Target, an Rrf2 family transcriptional regulator from Dictyobacter arantiisoli: MPEQEDMMSIETSMGSGWFAVAVQALVVLARTEGNCSSSMIACSLKAHAVFLRRVMAQLVRSDIVEVREGRDGGYRLSRAAECITLADVYKAVHGVGALDLSPYEAHSDCTFTCRISAVMHAISNEVDEQVQITLTQHTIAQIVAKAL

Starting antibody Fv, numbered sequentially along each of its heavy and light chains: VH: EVQLQESGPSLVKPSQTLSLTCSVTGDSDTFGAWSWIRKFPGNKLEYMGYIRRSGKAYYHPSLKSRISITRDTSKNQYYLQLNSVTTEDTATYYCASDSLSVWGAGTTVTVSS VL: DIVLTQSPATLSVTPGDSVSLSCRASQSNNNVLHWYQQKSHESPRLLIKYVDQLVSGIPSRFSGSGSGTDFTLSINSVETEDFGMYFCQQGNPNLRTFGGGTKLEIK

Structure prediction before any mutation:
């Protein structure tokens, strides 16, 4: 059962792996004319089909990918690759901001802890702004062009 | 197999709204989004924006205050509105697929003061 | 905005000549650059995508090259059907722009 162990390893690392697999899947779609089945994408990426379908579901929910049903169905981009930024992809599969500040939530009775929380949230906002700026400057099309 | 046809008035007065229709026939499910592009006298092309099948639109920043792109999926039609036109908006207007691989025949609009 | 400068503005040639059309970008577009042909009274036609990827159905006498900010469309042995306008287009995120075009005309 070597594939079951590979599945568990993939799911254990899902956070960082989701963005990478999403970008790779979108590059495959951008290079393919017509619809692409999940099995074709999984084969190209050497990824497990179940994990890939979970990633693709988030991309569909975010209107980055469209799904078509039926015999000639599959996935395709919702728009041209040069209109899909890496920021769009990150938002679709990564969720909240780059820093987890839940440990810094203010306590009811400590002004020092509240001031630390405010400072850390300000810093986190700066980080999130820079992540957004950087990723918005890159598109799936740019990655396609580099891979050629 | 996919065909695009622009339609609308050929003459519009300054300060009015230019309204154009893109009719898509054939296998329209091939593309997920549709674009509007215009070509000015002197052969300058300008990308105006697109609309996704979901209805979400993107507009070039230089036009954002005046432009609206909408759709009617039951008619497979896509609409361009450009408000407050001037003679500088005189151009041939094209609709095209999202990758700009399939273009309509174009329709020439003159804005005459 | 990335400005695309095409040169020459007009190129006069005899059928059978080989030609090169230049497209220069004001800054790098990461090779997201496409070429279109537009003949008189026709719509633009996509010829080449991503600098050098020839579109299916386009004659092999057309080719593209370049990188960074300097790109070239080449036509080996121009045929009479090739005369018309040629445009480059870059796909920087959310800001697609076109070059001013090169007119290829018969000498």
């Amino acid at each position: 059962m070597p594939e079951q162990e590979d599945m568990m390893s993939i799911e254990t690392s899902m956070g960082s792996g989701w963005f990478a697999v999403a970008v790779q899947a979108l590059v495959v779609l951008a290079r393919t004319e017509g619809n692409c089945s999940s099995s074709m994408i999984a084969c190209s990426l050497k990824a497990h089909a179940v994990f890939l379908r979970r990633v693709m579901a988030q991309l569909v929910r975010s209107d980055i990918v469209e799904v078509r049903e039926g015999r000639d169905g599959g996935y395709r981009l919702s728009r041209a690759a040069e209109c899909i930024t890496l920021a769009d992809v990150y938002k679709a599969v990564h969720g909240v901001g780059a820093l987890d500040l839940s440990p810094y939530e203010a306590h009811s009775d400590c002004t020092f802890t509240c001031r630390i929380s405010a400072v850390m949230h300000a810093i986190s906002n700066e980080v999130d702004e820079q992540v957004q700026i950087t990723l918005t400057q890159h598109t799936i099309a740019q990655i396609v062009a580099k891979a050629l | 197999e996919v065909q695009l046809q622009e339609s609308g008035p050929s003459l519009v007065k300054p300060s009015q709204t230019l309204s154009l229709t893109c009719s898509v026939t054939g296998d329209s499910d091939t593309f997920g989004a549709w674009s509007w592009i215009r070509k000015f006298p002197g052969n300058k092309l300008e990308y105006m924006g697109y609309i996704r099948r979901s209805g979400k639109a993107y507009y070039h920043p230089s036009l954002k205050s005046r432009i609206s792109i909408t759709r009617d999926t039951s008619k497979n039609q896509y609409y361009l509105q450009l408000n407050s036109v001037t003679t500088e908006d005189t151009a041939t207007y094209y609709c095209a697929s999202d990758s700009l691989s399939v273009w309509g025949a174009g329709t020439t609009v003159t804005v005459s003061s | 905005d990335i400005v695309l400068t095409q040169s020459p503005a007009t190129l006069s040639v005899t059928p059978g000549d080989s030609v090169s059309l230049s497209c220069r970008a004001s800054q790098s577009n990461n090779n997201v650059l496409h070429w279109y042909q537009q003949k008189s009274h026709e719509s633009p036609r996509l010829l080449i995508k991503y600098v050098d990827q020839l579109v299916s159905g386009i004659p092999s006498r057309f080719s593209g090259s370049g990188s960074g900010t300097d790109f070239t469309l080449s036509i080996n042995s121009v045929e009479t059907e090739d005369f018309g306008m040629y445009f480059c287009q870059q796909g920087n995120p959310n800001l697609r722009t076109f070059g001013g075009g090169t007119k290829l005309e018969i000498k």

The heavy chain met a charged patch of the target made up of Asp63, Glu66, Arg76 and Arg79. The light chain surrounded target Glu82 and covered the helix bearing Ala141, Gln142, Val144, Ala145 and Lys146, along with Leu148 just beyond it. All structures and binding effects described here were computed, not measured.

A quick pass on heavy Y50R predicted weaker binding. In CDR-H2, heavy Tyr50 had rested against target Arg79 and Cys83. The arginine still reached Cys83 but put a positive charge beside Arg79, probably trading useful ring packing for repulsion. The starting design was retained.

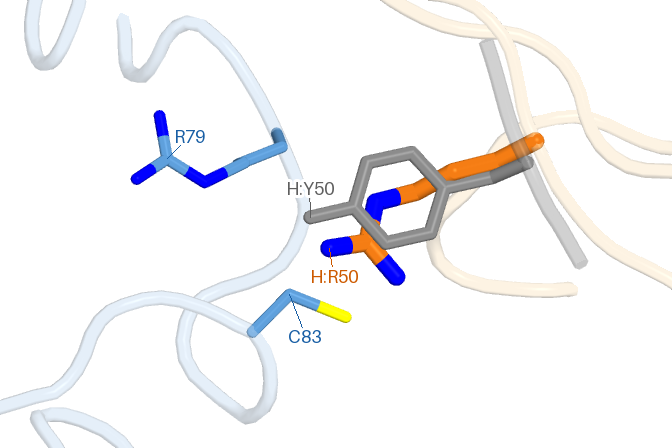
Heavy Y50R beside target Arg79 and Cys83, with the old side chain gray, the new one orange and target residues blue. Each close-up shows one of several predicted models, with close polar atoms joined by dashes; some don't hold up in repeat predictions, and the text doesn't count them.

As a result of heavy T30S and light N30D, predicted affinity increased. Heavy Ser30 in CDR-H1 kept the threonine's backbone hydrogen bond to target Arg76. Light Asp30 in CDR-L1 lay against target Gln142 and Lys146, as the asparagine had, and added a hydrogen bond to Gln142. That bond and an acid near a lysine could explain the gain, though neither change was tried alone. Both were carried forward.

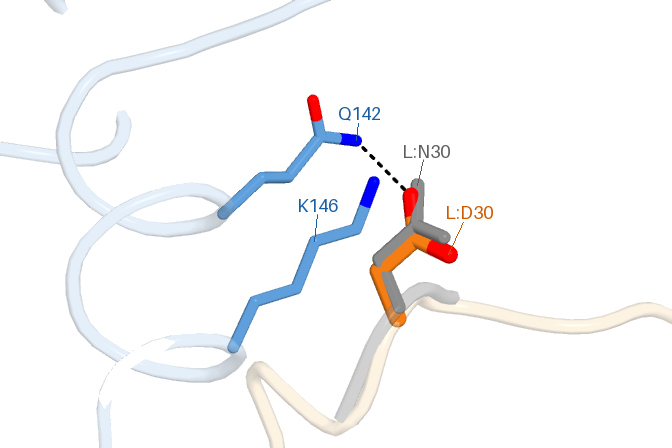
Light N30D with target Gln142 and Lys146.

Incorporating heavy R52W and light N92Q was predicted to reduce affinity sharply. Heavy Arg52 in CDR-H2 had formed a salt bridge with target Asp63, hydrogen-bonded to its backbone and leaned on target Arg79, while light Asn92 in CDR-L3 had only grazed target Glu82. The variant could not be placed reliably on the target, so its contacts were unknown. A bulky indole may have fitted poorly in such a polar spot. Neither change was kept.

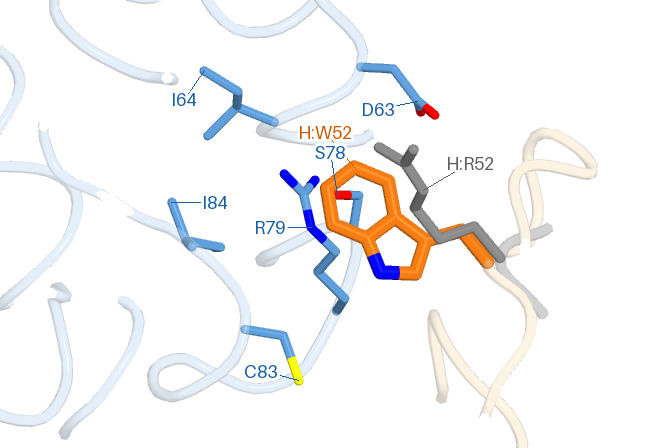
Heavy R52W laid onto the earlier design's pose, near target Asp63, Ser78, Arg79 and Cys83.

Heavy R52Q seemed to help binding in the model. Glutamine gave up the salt bridge to target Asp63 but hydrogen-bonded to both its side chain and its backbone. It still lay against target Arg79, now with a hydrogen bond where like charges had met. A neutral amide can both donate and accept hydrogen bonds, which probably suited a position between an acid and a base. This became the best design so far.

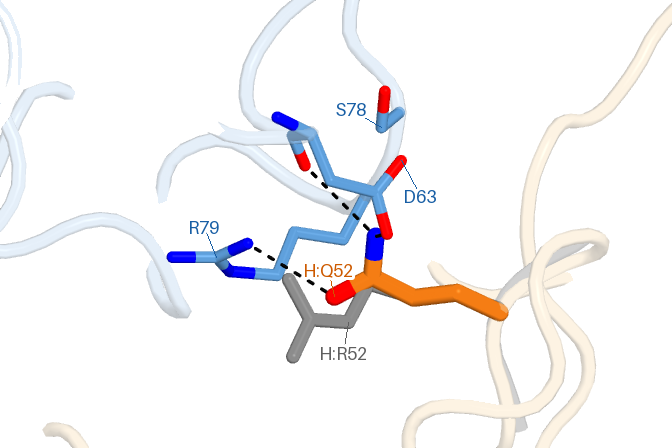
Heavy R52Q with target Asp63, Ser78 and Arg79.

With heavy S101D and light V55L, predicted affinity held about level. Neither position, in CDR-H3 and CDR-L2 respectively, made lasting contact with the target before or after, so the added charge and bulk apparently had little to act on. The changes were not adopted.

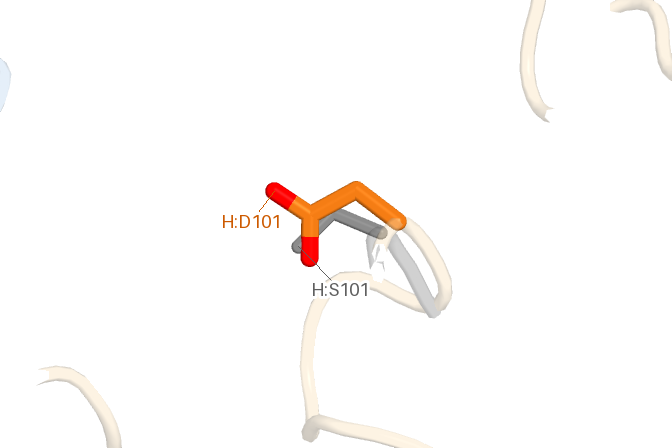
Heavy S101D, with no target residue near enough to be drawn.

Incorporating heavy D98N, light G91A and light R96F was predicted to boost affinity. Heavy Asn98 in CDR-H3 kept the aspartate's contact with target Ala80 and the hydrogen bond to its backbone, but no longer pressed on target Arg79. In CDR-L3, light Ala91 settled against target Glu82, which glycine had only brushed. Light Phe96 lost the arginine's salt bridge to Glu82 and lay across that residue and target Cys83.

Nearby, light Asn94 gained a backbone-to-backbone hydrogen bond with target Glu82 and contact with Cys83, while hydrogen bonds from light Asp30 to target Gln142 and from light Gln89 to target Glu82 disappeared. A closer fit around this target loop may have outweighed the polar losses, but no single change could be credited. All three were carried forward.

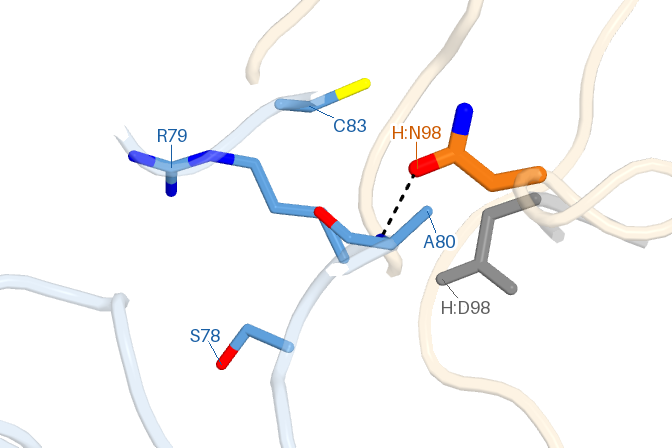
Heavy D98N with target Ser78, Arg79, Ala80 and Cys83.

A quick pass on heavy S30G, heavy S54N and light F96Y gave weaker computed binding. Heavy position 30 stayed at the fringe of the interface, heavy Asn54 in CDR-H2 hydrogen-bonded to target Asp63 as serine had, and light Tyr96 covered target Glu82 and Cys83 like phenylalanine. Heavy Gln52, however, lost its bond to the Asp63 backbone, perhaps disturbed by the larger neighbour. The changes were dropped.

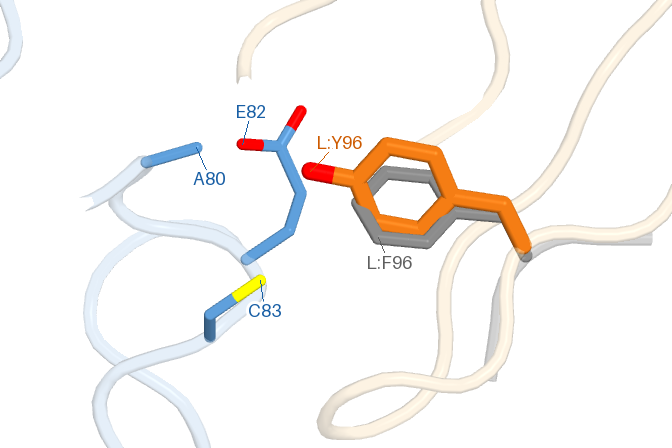
Light F96Y with target Ala80, Glu82 and Cys83.

As a result of light A91Y and light N94W, modelled affinity decreased. Light Tyr91 reached target Cys83 as well as Glu82, but light Trp94 made no stable contact, forfeiting the asparagine's backbone bond to Glu82 and its packing against Cys83. Light Pro93 also left target Thr85. New hydrogen bonds from light Asn29 and Asp30 to target Gln142 did not make up the difference. The two large rings together may have unseated CDR-L3, and neither was kept.

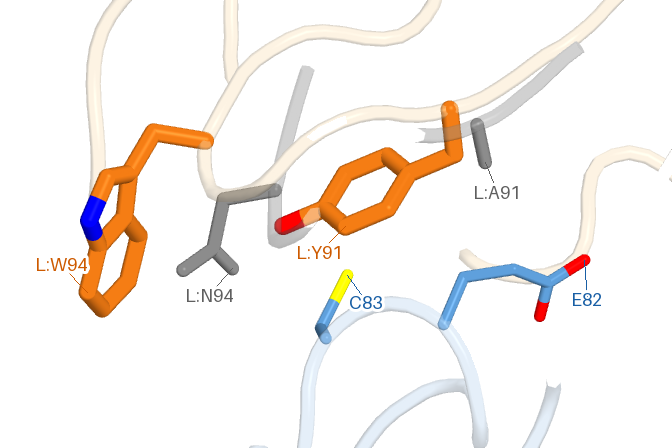
Light A91Y and N94W with target Glu82 and Cys83.

Incorporating heavy R53G and light Y50S was expected to reduce affinity greatly. Heavy Arg53 in CDR-H2 had formed a salt bridge with target Glu66, which glycine hardly reached. Light Tyr50 in CDR-L2 had covered the nonpolar patch of target Ala141, Val144, Ala145 and Leu148, where serine found no steady hold.

Heavy Phe31 and Gly32 picked up contacts with target Glu66, but backbone bonds from heavy Asp29 to target Arg76 and from light Asn94 to target Glu82 were lost. Removing a charge pair and a hydrophobic cover probably both cost something, in unknown shares. The design was set aside.

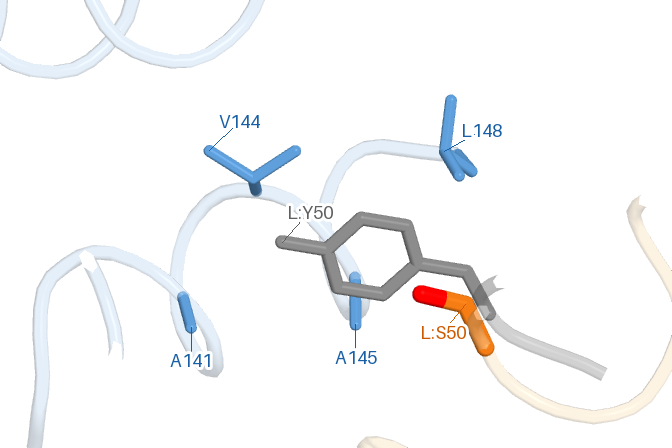
Light Y50S with target Ala141, Val144, Ala145 and Leu148.

Heavy S54D with light Q53K seemed to hurt modelled binding. Heavy Ser54 had hydrogen-bonded to target Asp63, whereas aspartate confronted it with another negative charge. Light Lys53 in CDR-L2 rested on target Leu148 just as glutamine had, making repulsion between the acids the likelier cause. The best design so far stood.

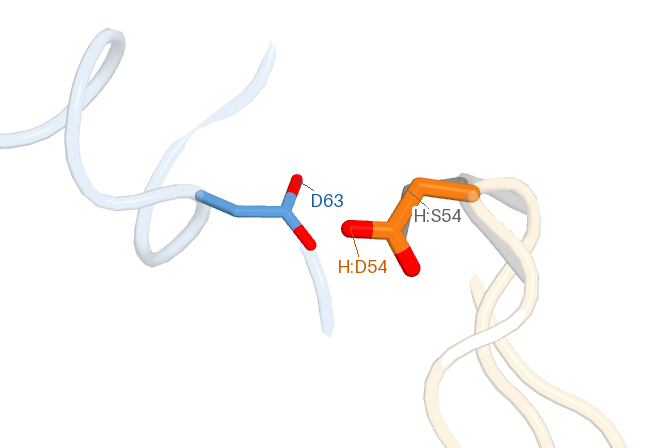
Heavy S54D with target Asp63.

After light D30S, computed affinity stayed about the same. Light Asp30 had by then formed a salt bridge with target Lys146 while lying against it and Gln142, and serine kept none of this. Heavy Lys56 also came near the like charge of target Arg79. The contacts did not explain why this cost so little, although exposed salt bridges often contribute only weakly. Light Asp30 stayed.

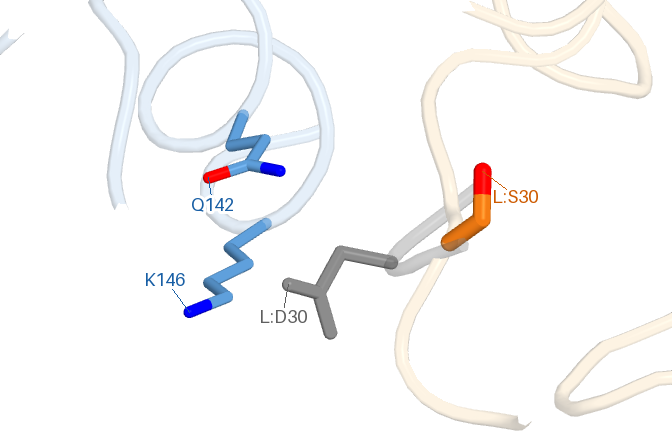
Light D30S with target Gln142 and Lys146.

Incorporating heavy N98Y and light Y50F was predicted to cut affinity steeply. Heavy Tyr98 touched target Arg79 and Ala80 but lacked the asparagine's hydrogen bond to the Ala80 backbone. Light Phe50 covered the same nonpolar patch as tyrosine. Elsewhere, light Asn94 lost its backbone bond with target Glu82, and light Pro93 left target Gln137. The contacts suggested that the bulky heavy-chain change was the more disruptive. Both were discarded.

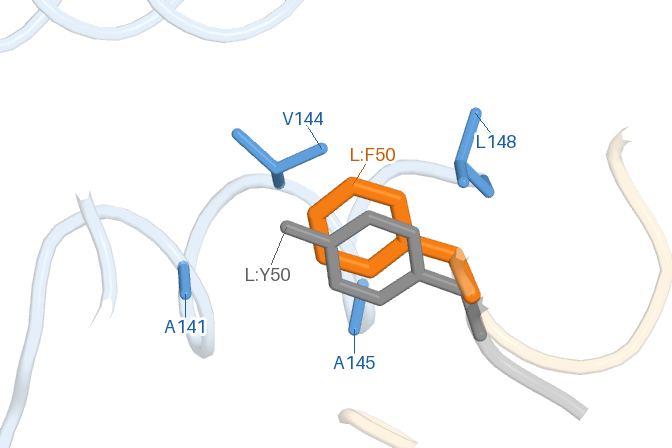
Light Y50F with target Ala141, Val144, Ala145 and Leu148.

A quick pass on heavy R53Q, heavy S54G and light A91G predicted a loss of binding strength. Heavy Gln53 could not keep the salt bridge to target Glu66, heavy Gly54 had no hydroxyl for target Asp63, and light Gly91 only skimmed target Glu82. Heavy Gln52 also lost its hydrogen bonds to target Arg79 and the Asp63 backbone. New contacts in CDR-H1 and CDR-L1 apparently did not offset this loosening, and the changes were not kept.

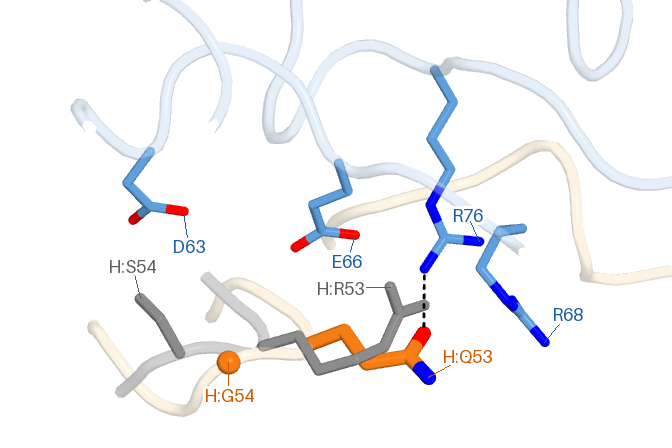
Heavy R53Q and S54G with target Asp63, Glu66, Arg68 and Arg76.

As a result of heavy G32D, heavy Y50S and heavy N98R, predicted affinity fell a long way. Heavy position 32 in CDR-H1 made only glancing contact with either residue in place. Heavy Ser50 lost the tyrosine's packing against target Arg79 and Cys83, and heavy Arg98 lay against Arg79 instead of bonding to the backbone of target Ala80. The salt bridge from heavy Arg53 to target Glu66 also gave way to simple packing. Any of these losses could have contributed, and the design was dropped.

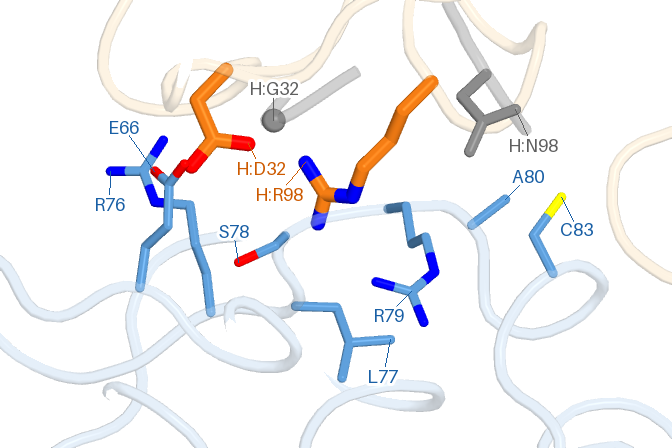
Heavy N98R and G32D near target Glu66, Arg76, Arg79 and Ala80.

Incorporating light Y50F alone was not expected to alter affinity appreciably. Phenylalanine kept the contacts with target Ala141, Val144, Ala145 and Leu148, suggesting that the ring mattered and the hydroxyl was dispensable. It also implied that the earlier steep loss came from heavy N98Y, alone or through the pairing. Light Tyr50 was retained.

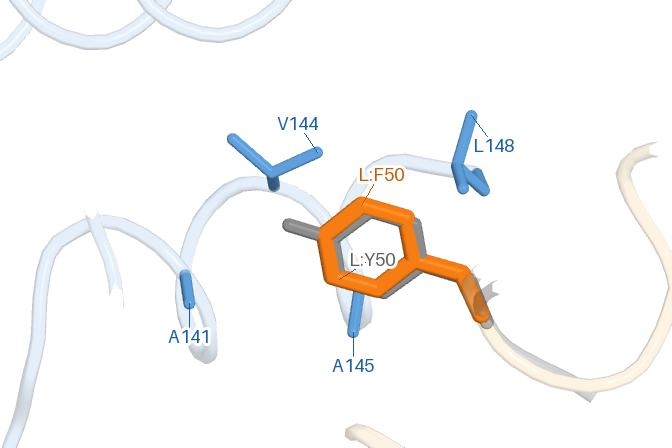
Light Y50F beside target Ala141, Val144, Ala145 and Leu148.

The best design overall carried heavy T30S, R52Q and D98N with light N30D, G91A and R96F. Its interface was modelled with confidence, and it was predicted to bind far better than the start.

Final design: VH: EVQLQESGPSLVKPSQTLSLTCSVTGDSDSFGAWSWIRKFPGNKLEYMGYIQRSGKAYYHPSLKSRISITRDTSKNQYYLQLNSVTTEDTATYYCASNSLSVWGAGTTVTVSS VL: DIVLTQSPATLSVTPGDSVSLSCRASQSNDNVLHWYQQKSHESPRLLIKYVDQLVSGIPSRFSGSGSGTDFTLSINSVETEDFGMYFCQQANPNLFTFGGGTKLEIK

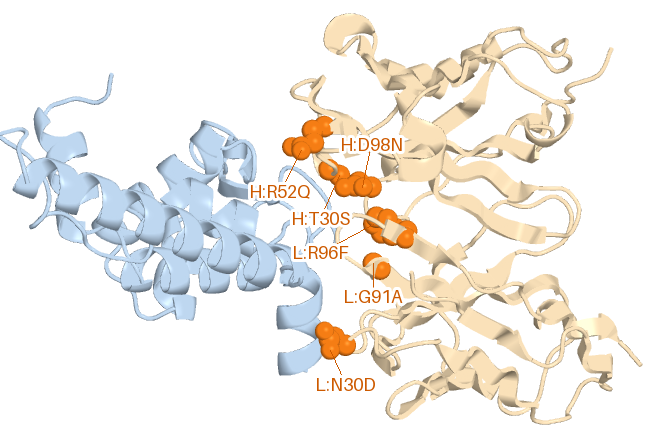
The whole final complex, with the target pale blue, the binder pale orange and side chains that differ from the start as orange spheres.

On the target's charged patch, the predictions favored a neutral amide at heavy 52 between target Asp63 and Arg79, arginine at heavy 53 for target Glu66, and a small hydroxyl at heavy 54 for Asp63. They also favored an aromatic ring at heavy 50 against target Arg79 and Cys83, and a compact polar residue at heavy 98 bonded to the backbone of target Ala80.

In the light chain, they favored tyrosine or phenylalanine at position 50 over the target's nonpolar helix face, and the combination of Ala91, Asn94 and Phe96 around target Glu82 and Cys83. Light 30, light 55 and heavy 101 tolerated the changes tried. Judging mostly from combined changes, the things to avoid were like charges beside target Asp63 or Arg79, large rings at heavy 52, heavy 98 or light 91 and 94 together, and trimming heavy Arg53 or either chain's Tyr50.